Student: The surface this nanobody covers is a patch of helices, strands and loops on a glucuronosyltransferase from Meloidogyne enterolobii.

The target sequence is: MIEHFSVDPNTKFFISHCGQNSLTEAIYAGVPLICIPNMVDQFLNASLVEHLGIGIYVSLVWRDNENKAHRNPNFEVEFINAVAEMFKEGNRYQQAITELRDKILSNYNNGFTAKNVFLQTIKSVVGV

The starting nanobody is: QVQLQESGGGLVQPGGSLRLSCTASESISSLHSMGWYRQISGKERELVARIRSGNGIIDYSDSVKGRFTITRDNTKNTVYLQMNSLKRGDTAVYYCNAQVIRGGIPTAIWGQGTQVTVSS

How does it sit there?

Tutor: Numbering sequentially along each chain, CDR3 lies along target Y57 to R63, CDR2 reaches target E50, E78 and N81, and the framework meets target W62 and N74. Every structure and outcome here is a computed prediction, with nothing measured in an assay. Each trial edits the running best, and only improvements carry forward.

Student: In CDR3, G104 makes a backbone hydrogen bond to target Y57. Is G to D at position 104 likely to make the binder stickier?

Tutor: No, likely less sticky. The variant has no reliable predicted placement on the target. Glycine may suit a tight turn that cannot accommodate a charged side chain.

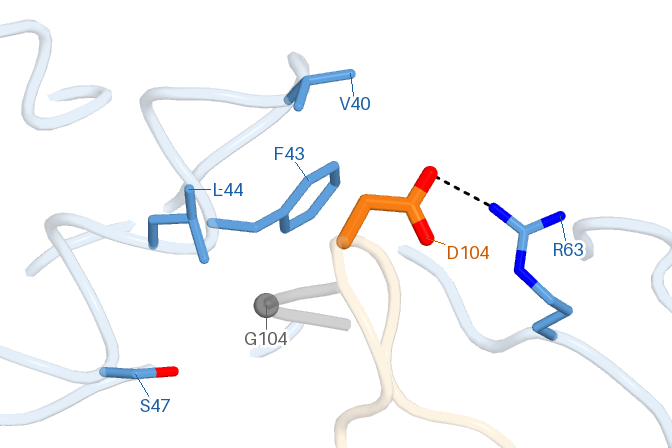
G to D at position 104 near target F43, L44 and R63, with the old side chain gray, the new one orange and target residues blue. Throughout, dashed lines are the polar contacts of just the one model drawn; the description keeps to bonds found in a majority of the models.

Student: In CDR2, D59 hydrogen-bonds to target N81. What happens to binding with D to Q at position 59?

Tutor: It probably deteriorates, and the binding position becomes uncertain. Glutamine can hydrogen-bond too, but its extra length may misplace the polar group.

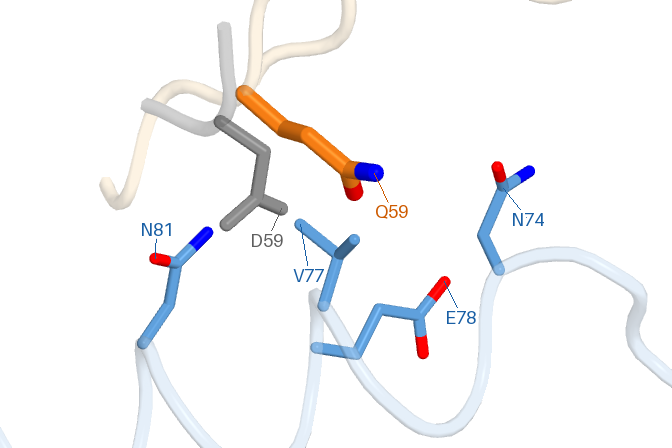
D to Q at position 59, with target V77, E78 and N81.

Student: P106 in CDR3 rests against target Y57 and S59 and shares a backbone hydrogen bond with target R63. Does P to A at position 106 give a better binder than the running best?

Tutor: No, a poorer one is predicted. The nanobody docks differently, with A106 bonding to the backbone of target K12 and F13 and touching target F13 and F87. Proline's rigid ring probably shapes the loop for its original site.

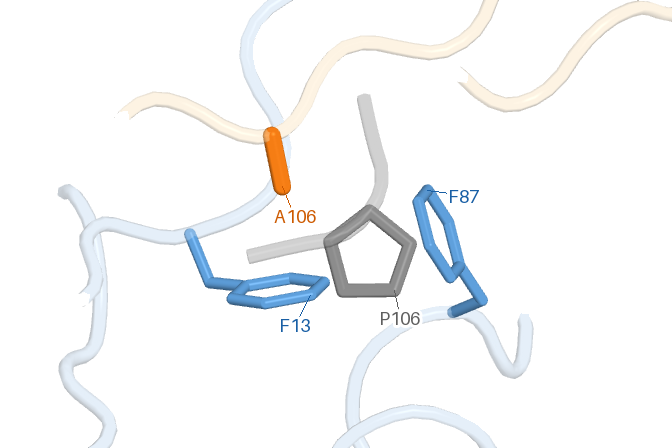
P to A at position 106 near target F13 and F87, with the old binder laid onto the new pose.

Student: Its neighbour T107 leans on target R63. Would T to N at position 107 leave the binder binding any differently?

Tutor: Yes, more strongly in the prediction, so this becomes the running best. N107 only grazes target R63, D64 and N67. An unbranched, neutral amide may suit that polar edge, though such light contacts don't explain the gain.

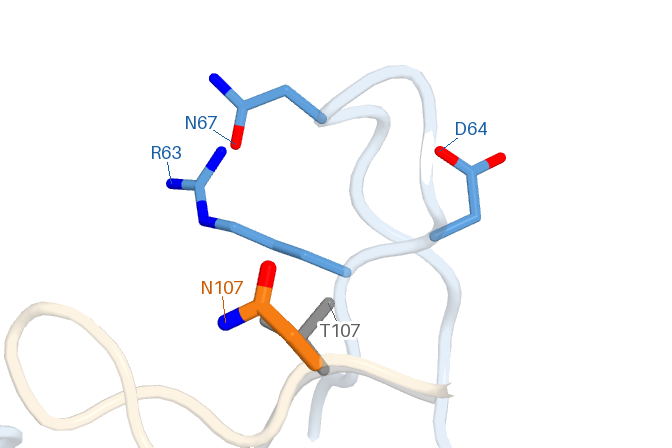
T to N at position 107, with target R63, D64 and N67.

Student: D59 now lies against the like-charged target E78 while still bonding to target N81. How does D to R at position 59 affect the bound state?

Tutor: It is predicted to be greatly destabilised, with no dependable docking. Reversing the charge looks attractive beside a glutamate, but arginine may be too long for the space.

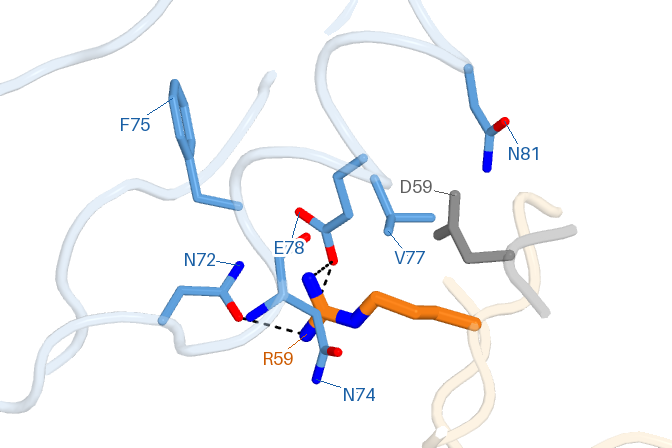
D to R at position 59, with target N74, E78 and N81.

Student: A108 in CDR3 touches target W62 and forms a backbone hydrogen bond with target R63. Could A to Y at position 108 weaken the interaction?

Tutor: Yes, it likely weakens it a great deal. Y108 keeps both contacts, but framework Y37 and W110 lose their packing against target W62. The added ring probably crowds a pocket that alanine leaves open for that tryptophan.

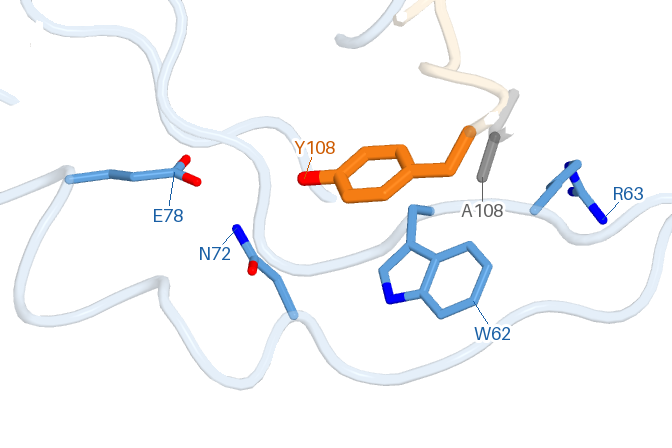
A to Y at position 108, with target W62 and R63.

Student: D59 sits by target E78 and N81, and I101 in CDR3 brushes target S47 and Y57. Are D to N at position 59 and I to F at position 101 together likely to make the binder stickier?

Tutor: No, likely far less sticky, and no convincing complex emerges. The amide might alter the bond to target N81, or the ring might crowd CDR3, but neither edit can be blamed separately.

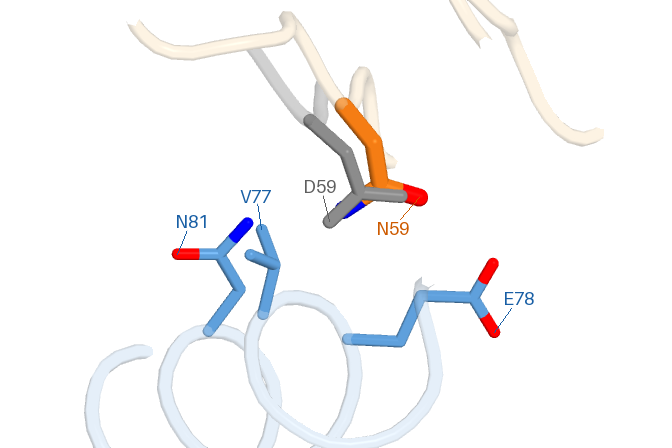
D to N at position 59, with target V77, E78 and N81.

Student: I58 in CDR2 only skims target N81. What happens with I to V at position 58?

Tutor: Binding probably deteriorates. Valine skims the same residue, so the contacts offer no explanation. Perhaps the lost carbon helps support CDR2 within the nanobody.

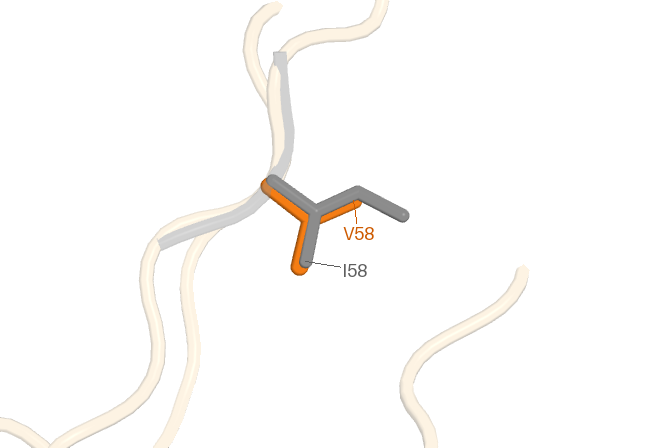
I to V at position 58, with no target residue close enough to be drawn.

Student: Back to G104 and its backbone bond to target Y57. Does G to A at position 104 give a better binder?

Tutor: No, it is predicted to be far poorer, without a settled binding position. Alanine is uncharged, so charge alone is unlikely to explain the aspartate result. Even a methyl group may clash or disfavor the backbone angles needed here.

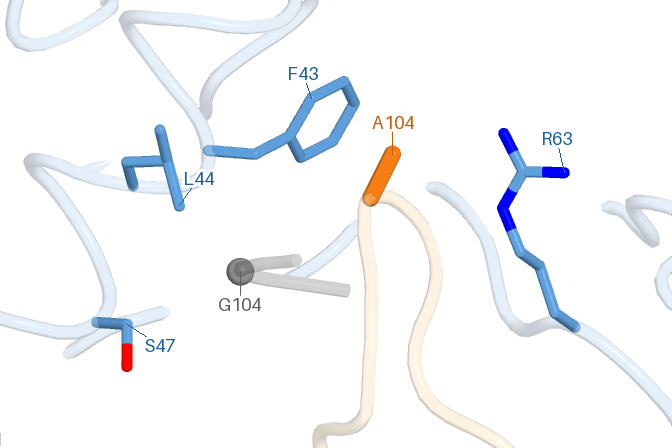
G to A at position 104 near target F43, L44 and R63, with the variant laid onto the earlier design's pose.

Student: N107 lightly meets target R63, D64 and N67. Would N to K at position 107 change binding?

Tutor: Yes, it is expected to bind much more weakly, and its placement is unreliable. Although target D64 offers an opposite charge, a long, positive side chain may fit badly beside target R63.

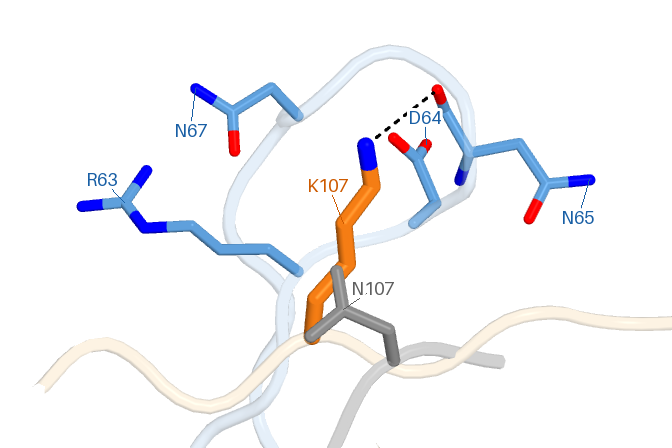
N to K at position 107, with target R63, D64 and N67.

Student: R102 in CDR3 has no lasting contact with the target. What is the impact of R to H at position 102 on the bound state?

Tutor: The prediction has it strongly destabilised. Histidine makes no lasting contact either, so the interface doesn't account for this. Arginine might contribute through loop shape or overall charge.

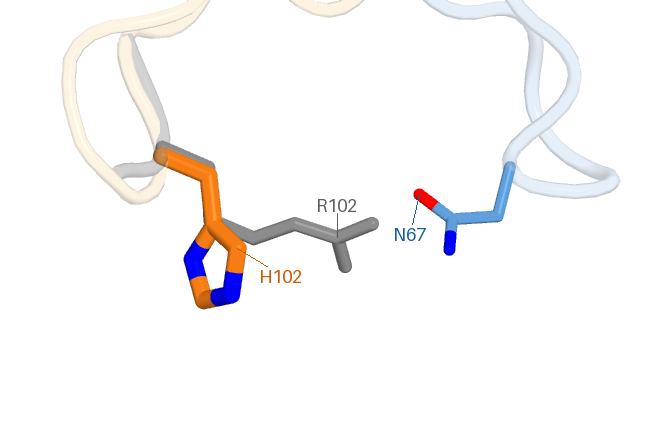
R to H at position 102, with target N67.

Student: I58 skims target N81, and G103 in CDR3 grazes target F43 and L44. Could I to A at position 58 with G to N at position 103 weaken the interaction?

Tutor: Yes, it likely weakens it severely, leaving no trustworthy pose. Shortening residue 58 was already unfavorable, and replacing glycine could strain the turn, but their shares cannot be separated.

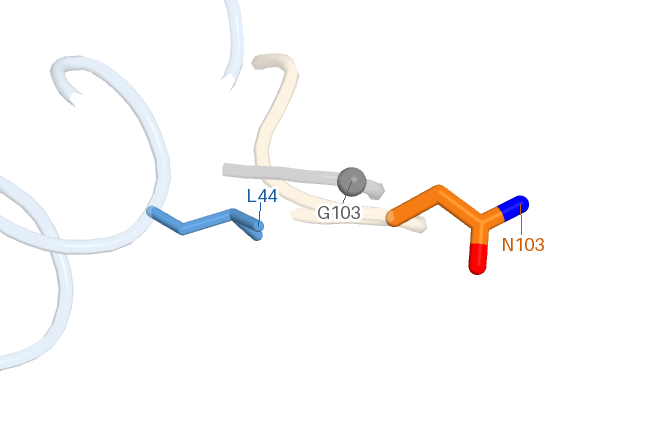
G to N at position 103 near target L44, with the variant laid onto the earlier design's pose.

Student: G104 bonds to target Y57, and N107 brushes target R63, D64 and N67. Are G to N at position 104 and N to S at position 107 likely to make the binder stickier?

Tutor: No, likely much less sticky. N104 moves against target V40 and D41 and bonds to the backbone of target L44, while S107 just reaches target R63. Binder P106 trades target Y57 for F43, and binder Y37 loses its hydrogen bond to target N74. A displaced loop would fit the other replacements of G104, though the serine may contribute.

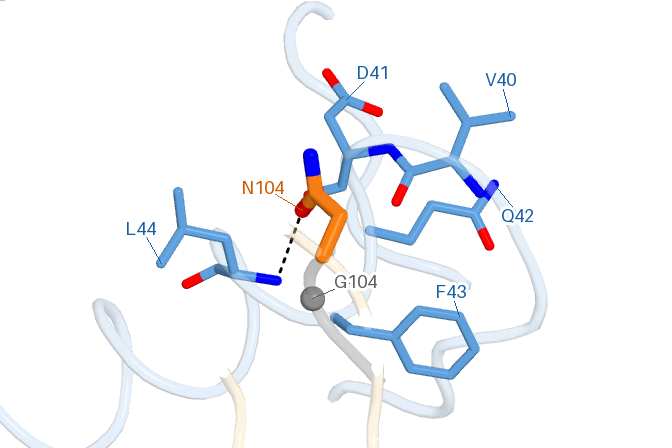
G to N at position 104 near target V40, D41 and L44, with the old binder laid onto the new pose.

Student: R50 in CDR2 lies against target E78 and forms a salt bridge with it. What happens with R to I at position 50?

Tutor: Binding probably deteriorates. Isoleucine holds no steady contact, and binder R52 takes up a salt bridge to target E78. That apparently fails to compensate, perhaps because a branched, nonpolar residue is a poor neighbour for the carboxylate.

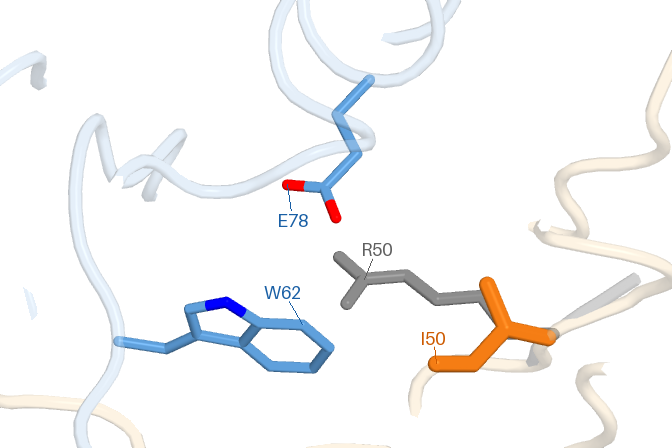
R to I at position 50, with target W62 and E78.

Student: In the running best, R52 hydrogen-bonds to the backbone of target E78. Does R to N at position 52 give a better binder?

Tutor: No, a far poorer one is predicted. N52 bonds to target E50 instead, as does binder H32, and the backbone of binder N55 bonds to target R92. These new bonds seem not to replace arginine's reach and positive charge between two target glutamates.

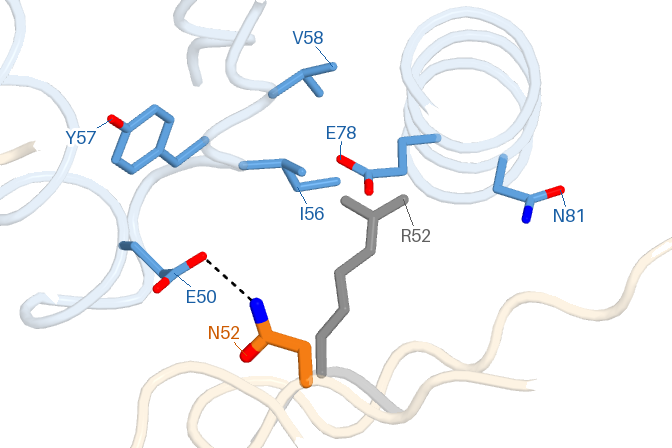
R to N at position 52, with target E50, Y57 and E78.

Student: G54 in CDR2 makes no consistent target contact. Would G to R at position 54 leave the binder binding any differently?

Tutor: Yes, much more strongly by prediction, and this is the new running best. R54 lies against target E50 and hydrogen-bonds to the backbone of target H51. The backbone of binder I58 gains a bond to target N81, although binder Y37 loses its packing on target W62. A long, positive side chain probably suits this previously unused acidic edge.

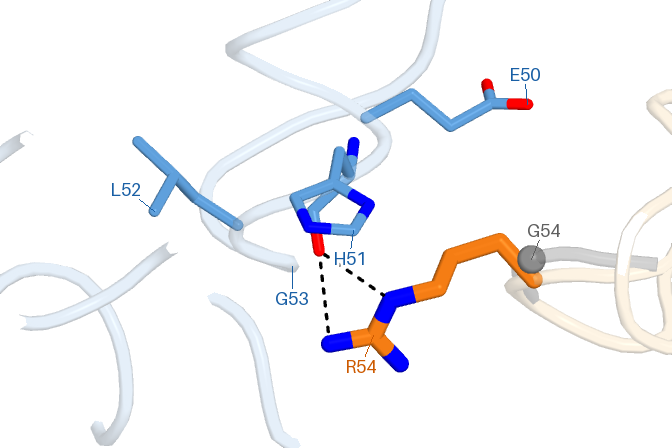
G to R at position 54, with target E50, H51 and G53.

Student: D59 still presses against target E78 and bonds to target N81. How does D to L at position 59 affect the bound state?

Tutor: It is predicted to be essentially unaltered, so aspartate stays. L59 nestles against target N74 and V77. Binder R52 swings from target E78 to a salt bridge with target E50 and a bond to the backbone of target Y57, while binder I58 loses its bond to target N81. Nonpolar packing and relief of charge repulsion may balance the lost hydrogen bonds.

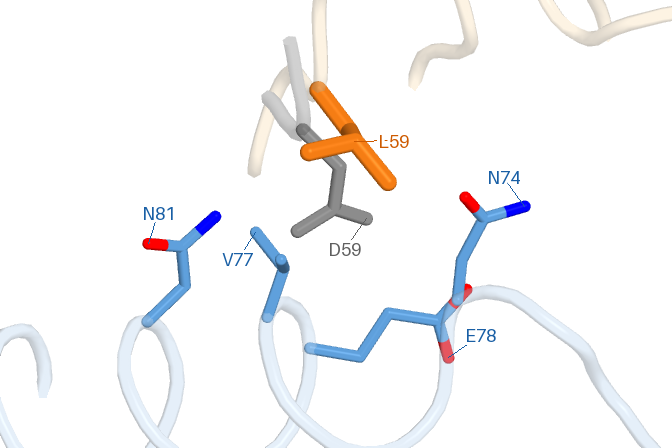
D to L at position 59, with target N74, V77 and N81.

Student: R50 has its salt bridge to target E78, and N55 in CDR2 grazes target E50, I56, E85 and Y93. Could R to N at position 50 with N to F at position 55 weaken the interaction?

Tutor: Unlikely; it should strengthen it, and both edits carry forward. N50 only brushes target E78, while F55 settles against target G53, R92 and Y93. Binder H32 gains packing with target E50 and Y57, and binder S53 bonds to target Y93, though binder R54 comes off target E50. The aromatic packing may outweigh the lost salt bridge, but neither edit is isolated.

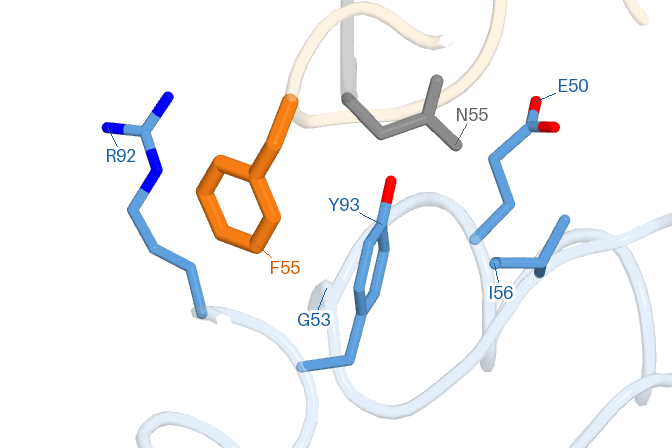
N to F at position 55, with target G53, R92 and Y93.

Student: Which design comes out best overall?

Tutor: That one, with a confidently modelled interface and far better predicted binding than the start. It carries T to N at position 107, G to R at position 54, R to N at position 50 and N to F at position 55.

Its sequence is: QVQLQESGGGLVQPGGSLRLSCTASESISSLHSMGWYRQISGKERELVANIRSRFGIIDYSDSVKGRFTITRDNTKNTVYLQMNSLKRGDTAVYYCNAQVIRGGIPNAIWGQGTQVTVSS

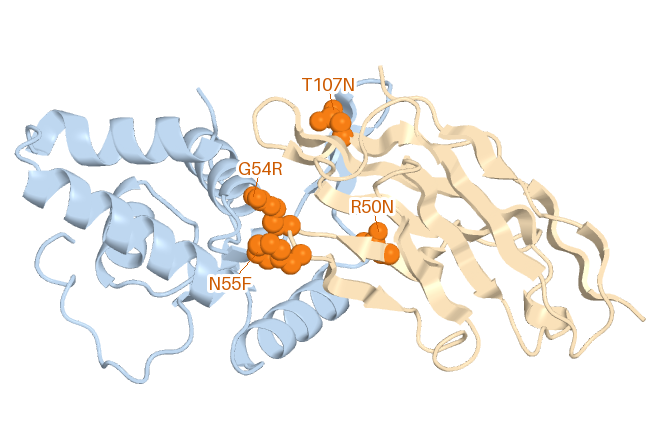
The whole final complex, with the target pale blue, the binder pale orange and side chains that differ from the start as orange spheres.

Student: So what does this target want from a binder?

Tutor: The predictions favor a CDR3 that lies closely along target Y57 to R63. That means glycine at 104, proline at 106 and a small residue at 108, leaving target W62 room to meet binder Q99 and W110. Neutral asparagine is preferred at 107, and arginine at 102 for less clear reasons.

In CDR2 they favor long, positive side chains at 52 and 54, which bond to the backbone of target E78 and H51. An aromatic at 55 against target R92 and Y93 does well when paired with asparagine at 50. Position 58 prefers isoleucine, and 59 takes aspartate for target N81 or leucine for target V77.

They argue against any side chain at 104, bulk at 108, lysine at 107, isoleucine at 50, glutamine or arginine at 59, and shortening residue 52 or 58.